# Design review: a three-helix minibinder against an MSMEG_0570 family protein

The target is an MSMEG_0570 family nitrogen starvation response protein from Gammaproteobacteria; the sequence used may be one domain of it. The binder is an 87-residue minibinder.

Target sequence: MPALNFKVRWPDGSIDVCYSPSTVLHEYLKETQCYSVSEFLTRARSALNEASARVERKYGYQCSSAMDQLGRINMKAAKFNQDDDGRVEIISITP

Starting binder sequence: DFLRKMERKIKNIVDKIEDRIEDLPEDDVEELKHHMTHEFKHRFKRDLRELDDDNYDNYEEHYDKLYDKFKYLFHRALENLRRRDDD

In silico complex, binder last:
């Protein structure tokens, strides 16, 4: 399956369009689901690490898009203090 | 502008290679094209944010280096697909 975009709404209402190079994202995040910031970060990290690993196994190159996306998610999540009082909504997951 | 130039060069590489890859799984080749195109665009945009806007020579030199790197990576990815197909 091709790469996916996942659109998320952060607790401050801001929206980011995020990239995953593999459909494995569906095993970690569900469209329309809300997660605590901490749970979203955990799931996104797992999904993007696995997606990057699949690209590397199949094509032999390290996917910088996935790792940079995880970095941006980490930086954004840090702004919300991971004590779980904020929610992240998965607005959509699309190819 | 540089993004459109990069996209055209990726397309040209892919078009030249397609005759040499007719026996590879078509879905895998199309998936690779999409991944590599996205990766080229991502790295180039990221690098532009870090470059001095006043120096076009830096942009063109960086574009040429990135293009050469991704031409190499694209050929290597095709070899990986061929090895899997042979197995």
């Amino acid at each position: 399956m091709p790469a996916l975009n996942f659109k998320v709404r952060w607790p401050d209402g801001s929206i980011d369009v995020c990239y995953s190079p593999s459909t494995v994202l569906h095993e970690y995040l569900k469209e329309t689901q809300c997660y605590s910031v901490s749970e979203f970060l955990t799931r996104a990290r797992s999904a993007l690490n696995e997606a990057s690993a699949r690209v590397e196994r199949k094509y032999g190159y390290q996917c910088s898009s996935a790792m940079d996306q995880l970095g941006r998610i980490n930086m954004k999540a840090a702004k919300f203090n991971q004590d779980d009082d904020g929610r992240v909504e998965i607005i959509s997951i699309t190819p | 502008d540089f993004l459109r130039k990069m996209e055209r060069k990726i397309k040209n590489i892919v078009d030249k290679i397609e005759d040499r890859i007719e026996d590879l799984p078509e879905d895998d080749v199309e998936e690779l094209k999409h991944h590599m195109t996205h990766e080229f665009k991502h790295r180039f945009k990221r690098d532009l944010r870090e470059l001095d806007d006043d120096n076009y020579d830096n942009y063109e030199e960086h574009y040429d280096k990135l293009y050469d790197k991704f031409k190499y990576l694209f050929h290597r990815a095709l070899e990986n697909l061929r090895r899997r197909d042979d197995d």

Every structure and outcome below was computed by a structure prediction model; none has been tested at the bench.

The site on the target is rich in tyrosine. Tyr59 and Tyr61 lie at its center, with Tyr19 on a neighboring strand and Val55 and Cys63 close by. Around them are polar and charged groups: Lys58 on one side, Ser64, Ser65 and Asp68 on the other. The starting binder covered this surface mainly with helix 2. Its Asp28 and Glu31 paired with target Lys58, its Leu32 and His35 lay against target Tyr59, and its Glu39, His42 and Arg46 reached target Ser64, Ser65 and Asp68. Helix 3 added Ala77 and Leu81 against target Tyr59. Helix 1 made no steady contact with the target.

Each step below was compared with the current lead, the best design up to that point.

## 1. Asn12Arg, Asp19Arg and His35Phe

Binder residues Asn12 and Asp19, on helix 1, had no steady contact with the target. His35, in the middle of helix 2, packed against target Ala3, Pro21 and Tyr59. The changes put two positive charges on helix 1 and a purely hydrophobic ring at position 35.

By the model, this version was about as likely to bind as the starting design, which remained the current lead. Phe35 now packed against target Val55, Tyr59, Tyr61 and Cys63, a greasier set of neighbors that probably suits its ring. Elsewhere, binder Arg43 lost its hydrogen bonds to Ser64 and to the backbone of Gln62, which may have offset any gain.

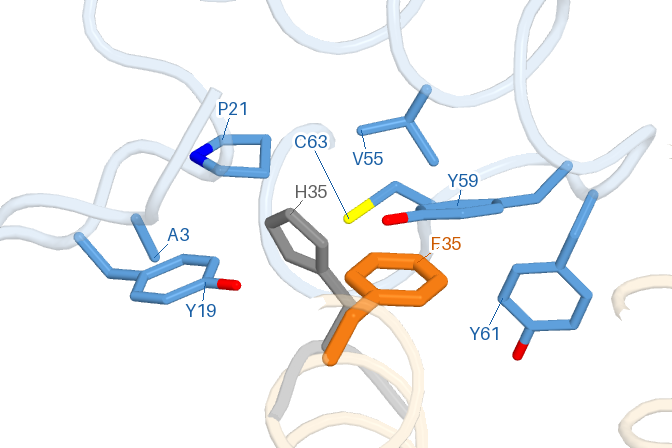
His35Phe on the binder, with target residues Tyr59, Tyr61, Val55 and Cys63 among those drawn; the old side chain is gray, the new one orange and the target's residues blue. Here and below, any dashes link polar atoms that lie close in one sampled model; some don't hold up in repeat predictions, and the text doesn't count them.

## 2. Asn12Arg and Arg46Lys

Asn12Arg was tried again, this time with a change at the far end of the helix 2 contact surface. There, binder Arg46 formed a salt bridge with target Asp68.

Computed binding was essentially unchanged, and the current lead stayed in place. Lys46 kept the salt bridge with Asp68, as expected when one positive side chain replaces another. Small shifts elsewhere, including a new hydrogen bond from binder His35 to target Tyr19 and a lost contact between Glu39 and Tyr61, did not add up to a clear difference.

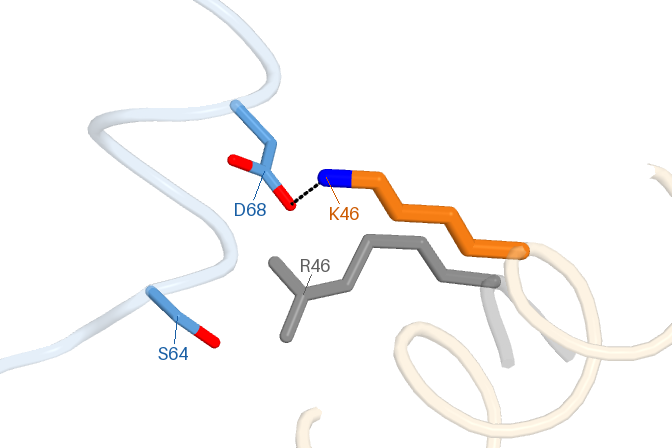
Arg46Lys on the binder, beside target residues Ser64 and Asp68.

## 3. Asn12Arg and Glu79Arg

Both positions lay off the interface: Asn12 on helix 1 and Glu79 on helix 3, neither in steady contact with the target. The second change reversed a charge.

The model rated the result level with the current lead, which was kept. Neither arginine found a target partner, so there was little at the interface to shift the prediction.

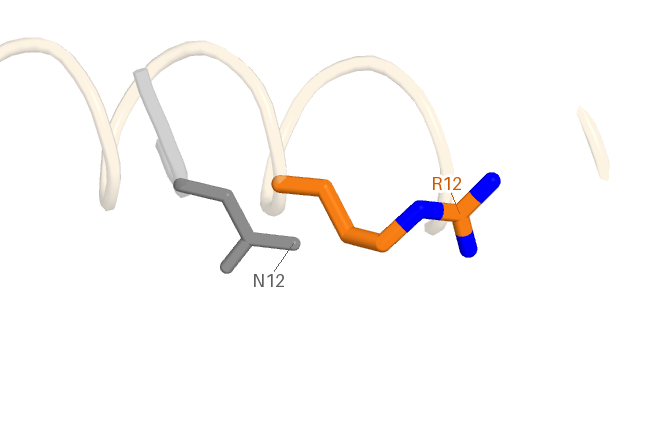
Asn12Arg on the binder, with no target residue close enough to be drawn.

## 4. Leu3Glu and Lys16Asp

These two changes were also on helix 1, away from the target. Leu3 was hydrophobic and Lys16 positively charged; both became acidic.

This version was more likely to bind, by the model, and became the current lead, carrying Glu3 and Asp16 forward. Neither new residue touched the target, so the contacts do not explain the gain. An effect on the binder's own fold or overall charge is possible, but the two changes were not separated.

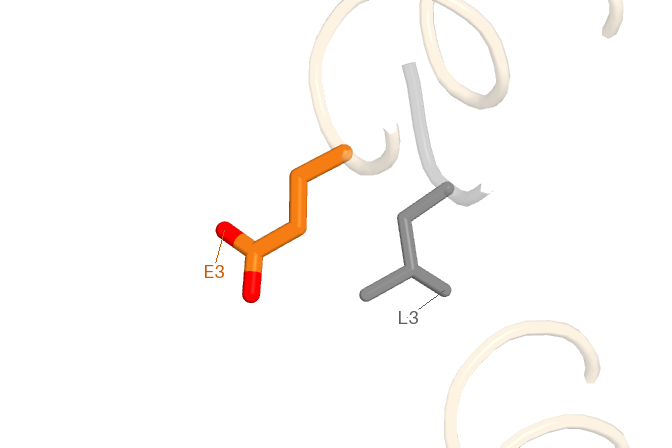
Leu3Glu on the binder, with the old binder laid onto the new pose and no target residue close enough to be drawn.

## 5. Leu24Trp and His35Phe

Leu24 sat in the loop before helix 2 and had no steady contact with the target. His35 packed against target Ala3, Pro21 and Tyr59, and in this lead it also hydrogen-bonded to the backbone of Met1.

Computed binding went up, and Trp24 and Phe35 were carried into the new current lead. Phe35 again packed against target Val55, Tyr59, Tyr61 and Cys63, while Trp24 made no steady contact. The aromatic ring among hydrophobic and aromatic neighbors is a plausible contributor, though the gain belongs to the pair. It came despite the loss of the salt bridge between binder Asp28 and target Lys58.

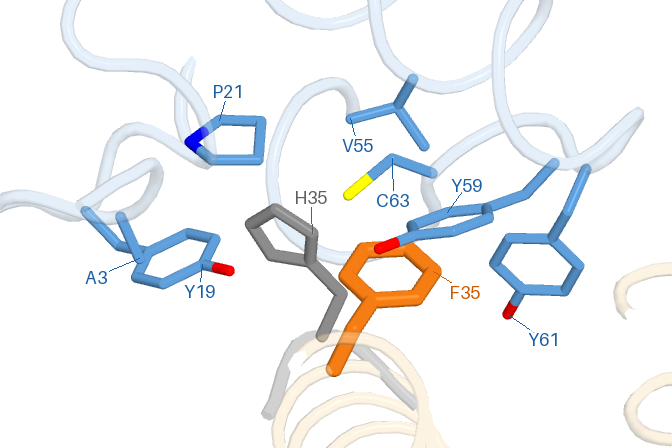
His35Phe on the binder, with target residues Tyr59, Tyr61, Val55 and Cys63 among those drawn.

## 6. Asn12Arg and Lys71Gln

Asn12 was changed once more, together with Lys71 on helix 3. Neither touched the target, and the second change removed a positive charge.

The model made this version far less likely to bind, so the current lead stood. Both new side chains remained clear of the target. Binder Asn80 lost a hydrogen bond to the backbone of Lys58, and binder Arg49 came close to target Arg72, a pairing of like charges. These are modest signs beside so large a drop, and the contacts do not really account for it.

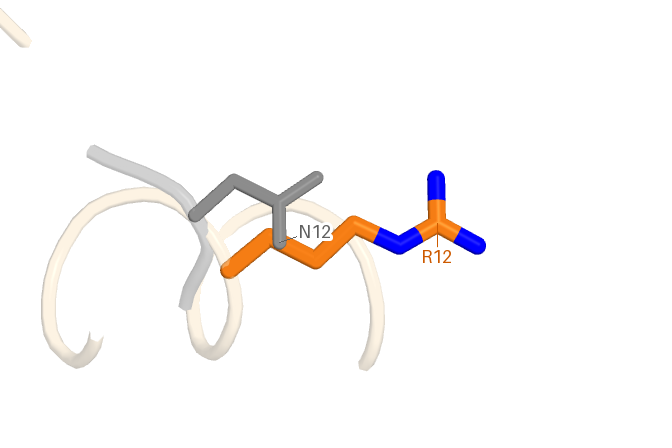
Asn12Arg on the binder, with no target residue close enough to be drawn.

## 7. Arg46Lys, Phe70Ile and Arg84Asn

Arg46 held its salt bridge with target Asp68. On helix 3, Phe70 only grazed target Tyr61, and Arg84 packed against target Lys58.

Computed binding fell sharply, and the current lead was retained. The model no longer placed the binder dependably, so new contacts cannot be read. Lys46 had kept its salt bridge in step 2, which may point toward the helix 3 changes, where an aromatic ring and a long side chain were both lost; the combination leaves this unproven.

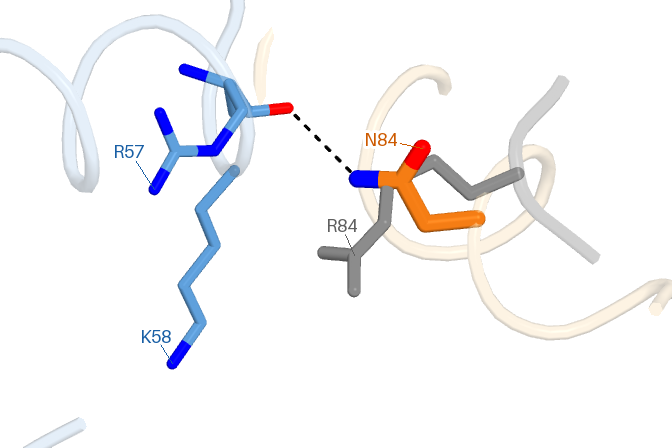
Arg84Asn on the binder, near target residues Arg57 and Lys58.

## 8. Ile21Ala and Phe44His

Neither Ile21, at the end of helix 1, nor Phe44, on helix 2, had steady contact with the target. Both were hydrophobic; one became smaller, the other polar.

By the model, this design was much less likely to bind, and the current lead did not change. The new residues still made no target contact, while Asn80 shifted its hydrogen bonds from the backbone of Arg57 and Lys58 to that of Tyr59. Losing hydrophobic bulk may have weakened the binder's own packing, but the target contacts cannot confirm that.

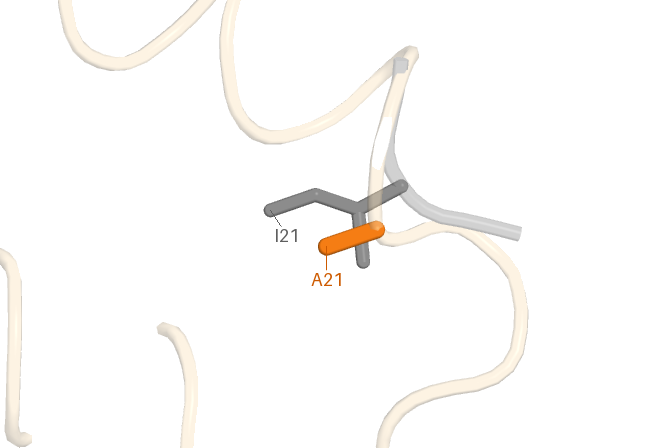
Ile21Ala on the binder, with no target residue close enough to be drawn.

## 9. Asn12Arg and Met36Leu

Asn12 was away from the interface. Met36, on helix 2, packed against target Tyr61.

A large fall in computed binding followed, leaving the current lead as it was. Leu36 lost the steady contact with Tyr61, and His42 no longer packed against Ser64. Binder Glu31 gained contact with Tyr59, however, so the balance of contacts does not clearly explain the size of the fall.

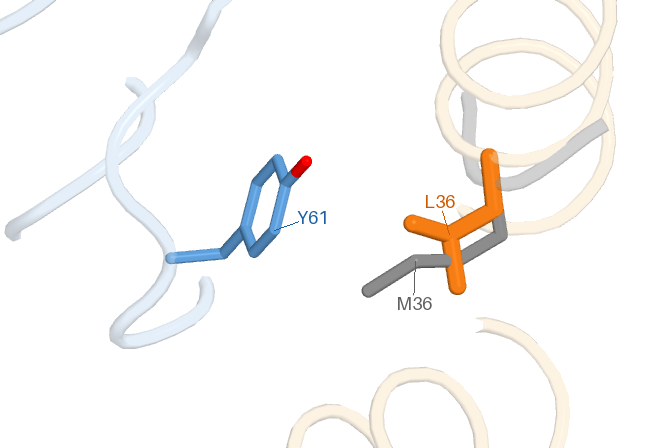
Met36Leu on the binder, beside target residue Tyr61.

## 10. Met6Leu and Asn12Arg

Both changes were on helix 1, and neither original residue touched the target. Met6Leu exchanged one hydrophobic side chain for another.

This version was less likely to bind, by the model, and the current lead was kept. The new residues stayed off the target. Asn80 again moved its hydrogen bonds to the backbone of Tyr59, and Glu39 gained one to Ser64; neither shift gives an obvious reason for the decline.

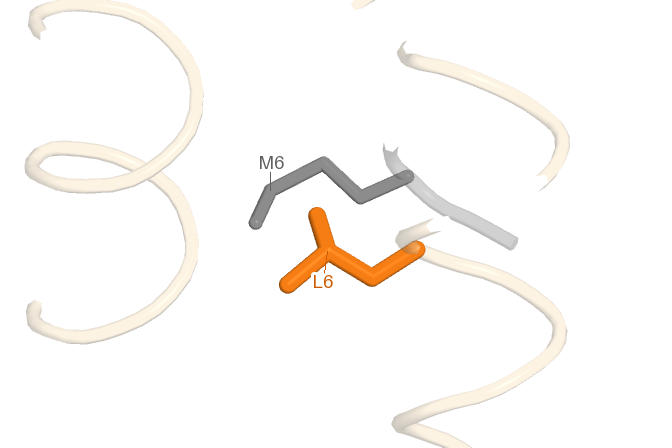
Met6Leu on the binder, with no target residue close enough to be drawn.

## 11. Met36Leu, Arg46Lys and Leu73Ala

Met36 and Leu73, on helices 2 and 3, both packed against target Tyr61. Arg46 was paired with target Asp68.

The model now gave a higher likelihood of binding, and Leu36, Lys46 and Ala73 joined the current lead. Leu36 lost its steady contact and Ala73 only brushed Tyr61, while Lys46 preserved the salt bridge. In exchange, Trp24 packed against Tyr59 and Asp28 regained its salt bridge with Lys58. A slight resettling of the binder, with less bulk near Tyr61, could explain this, but no single change can be credited.

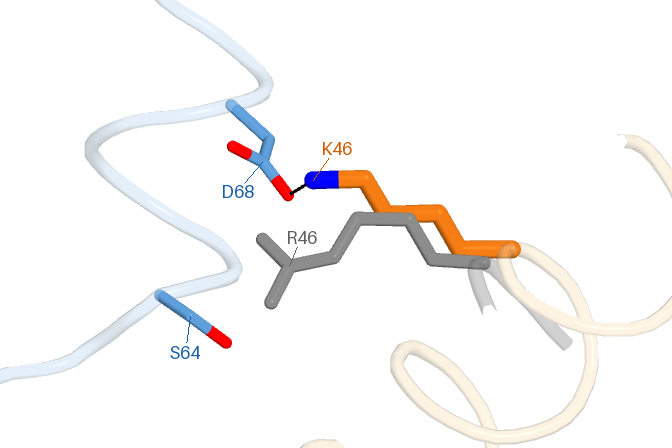
Arg46Lys on the binder, beside target residues Ser64 and Asp68.

## 12. Leu32Val and Lys46Arg

Leu32 packed against target Tyr59 from helix 2. Lys46 held the salt bridge with Asp68, and this change restored the arginine of the starting design.

Computed binding dropped a long way, so Leu32 and Lys46 stayed in the current lead. Val32 still touched Tyr59 and Arg46 still paired with Asp68. What disappeared was Trp24's packing on Tyr59 and Asp28's salt bridge with Lys58. Valine's smaller side chain may have supported this region less well, though the two changes were not tested apart.

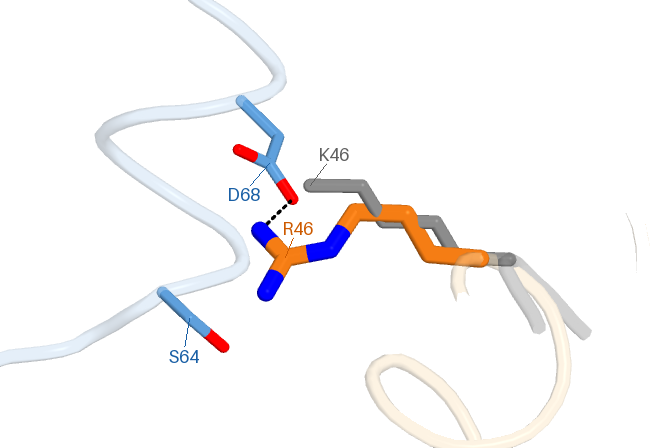
Lys46Arg on the binder, beside target residues Ser64 and Asp68.

## 13. Phe35Tyr, Glu39Tyr and Arg43Asn

Phe35 packed among target Val55, Tyr59, Tyr61 and Cys63. Glu39 hydrogen-bonded to the side chains and backbone of Ser64 and Ser65, and Arg43 lightly touched Tyr61 and Ser64.

By the model, binding became far less likely, and the current lead remained. No reliable placement survived from which to read new contacts. Replacing the acidic Glu39 removed a side chain that had bonded to both serines, a likely part of the loss, but the three changes came together.

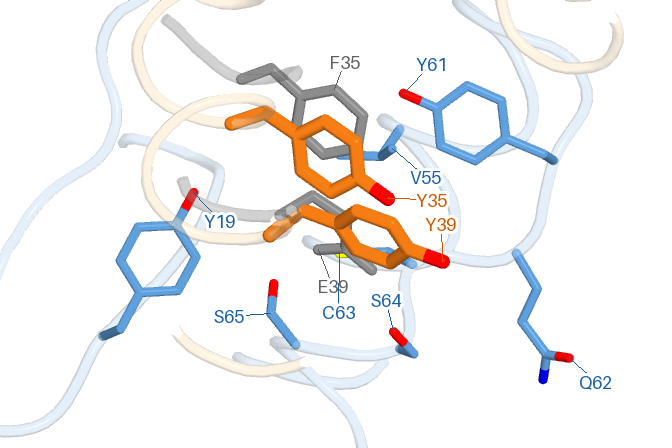
Phe35Tyr and Glu39Tyr on the binder, with target residues Val55, Tyr61, Ser64 and Ser65 among those drawn.

## 14. Asp28Arg and His38Val

Asp28 formed a salt bridge with target Lys58. His38 packed against target Tyr19 and hydrogen-bonded to Ser65.

The predicted likelihood of binding fell steeply; both original residues were kept in the current lead. Arg28 only skimmed Lys58, and Val38 still packed on Tyr19 but had no hydrogen bond to Ser65. Setting a positive charge near Lys58 and removing a polar group near Ser65 are both plausible causes.

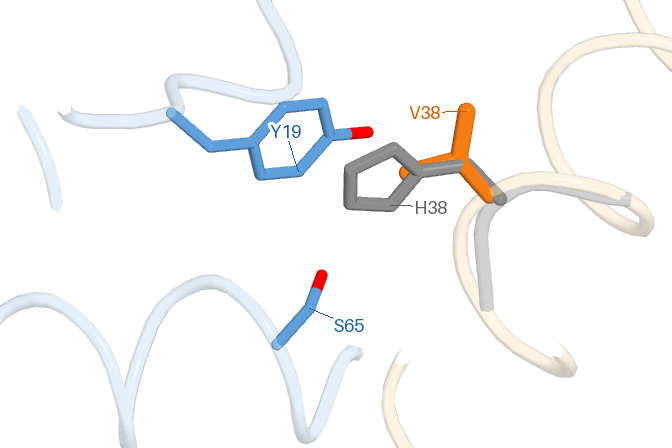
His38Val on the binder, beside target residues Tyr19 and Ser65.

## 15. Glu31His, Glu39Lys and Ala77Ser

Glu31 packed against target Pro2 and paired with Lys58. Glu39 bonded to Ser64 and Ser65, while Ala77, on helix 3, packed against Gly60 and Tyr61.

Computed binding went down by a large margin, and the current lead was unchanged. The binder again had no trustworthy placement. Loss of negative charge facing Lys58 is a reasonable suspect, but this set cannot show which change mattered most.

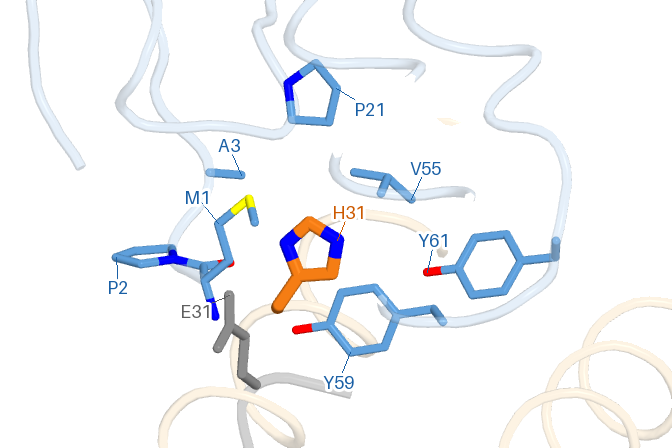
Glu31His on the binder, with target residues Met1, Pro2, Tyr59 and Tyr61 among those drawn.

## 16. Met6Leu, Asn12Arg and Glu22Arg

Met6 and Asn12 were on helix 1 and Glu22 was in the following loop. None touched the target.

This version was more likely to bind, by the model, and became the current lead with Leu6, Arg12 and Arg22. All three stayed off the target, though Glu31 gained a hydrogen bond to the backbone of Met1. Met6Leu and Asn12Arg had done worse together in step 10, but on an earlier lead, so Glu22Arg cannot be given sole credit. The contacts leave the gain largely unexplained.

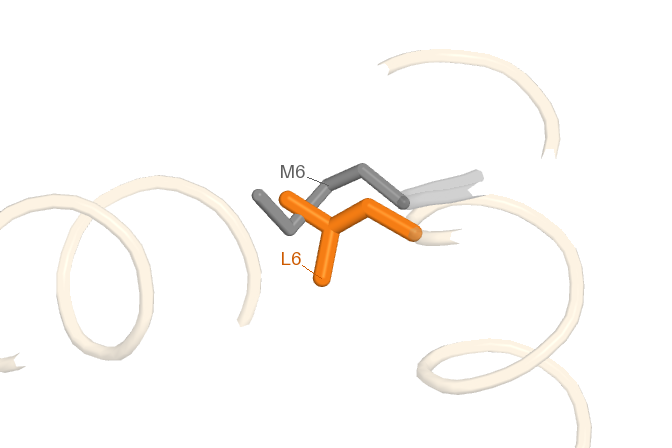
Met6Leu on the binder, with no target residue close enough to be drawn.

## The final design

The design from step 16 was the best overall, and the model made it far more likely to bind than the starting design. It carried ten changes: Leu3Glu, Met6Leu, Asn12Arg, Lys16Asp, Glu22Arg, Leu24Trp, His35Phe, Met36Leu, Arg46Lys and Leu73Ala.

Final binder sequence: DFERKLERKIKRIVDDIEDRIRDWPEDDVEELKHFLTHEFKHRFKKDLRELDDDNYDNYEEHYDKLYDKFKYAFHRALENLRRRDDD

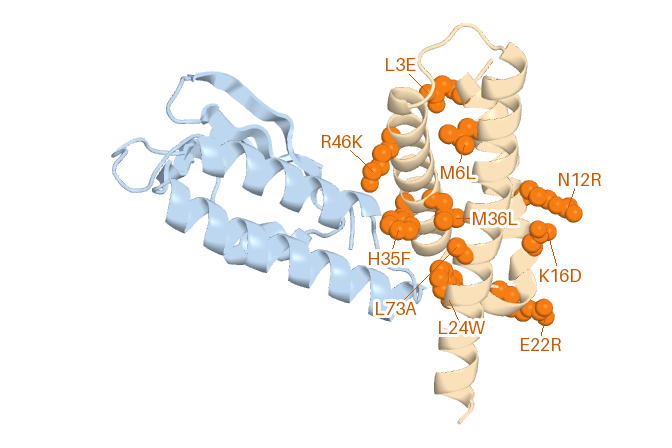
The whole final complex, with the target pale blue, the binder pale orange and the side chains that differ from the start shown as orange spheres.

## What this target wants from a binder

The predictions favor a hydrophobic center on helix 2 with charged and polar groups on either side. Phe35 suits the pocket formed by target Val55, Tyr59, Tyr61 and Cys63: it was neutral in one combination and part of a gain in another. Leu32 and Trp24 add cover over Tyr59, and helix 3 supports them with Phe74, Ala77, Leu78 and Leu81.

Near target Lys58, acidic side chains at 28 and 31 fit best, and positive charge there is best avoided. Near Ser64 and Ser65, Glu39 and His38 provide hydrogen bonds; both sets that replaced Glu39 fared far worse, always alongside other changes. At position 46, either lysine or arginine can pair with Asp68, so the outcomes there probably depended on their companions.

Position 36 calls for caution, since leucine appeared in both a large loss and a gain. Helix 1 does too: it stays off the target, yet changes there accompanied results in both directions. The predictions favor judging such changes in the context of the whole binder, and keeping hydrophobic residues such as Ile21 and Phe44 unless there is good reason to replace them.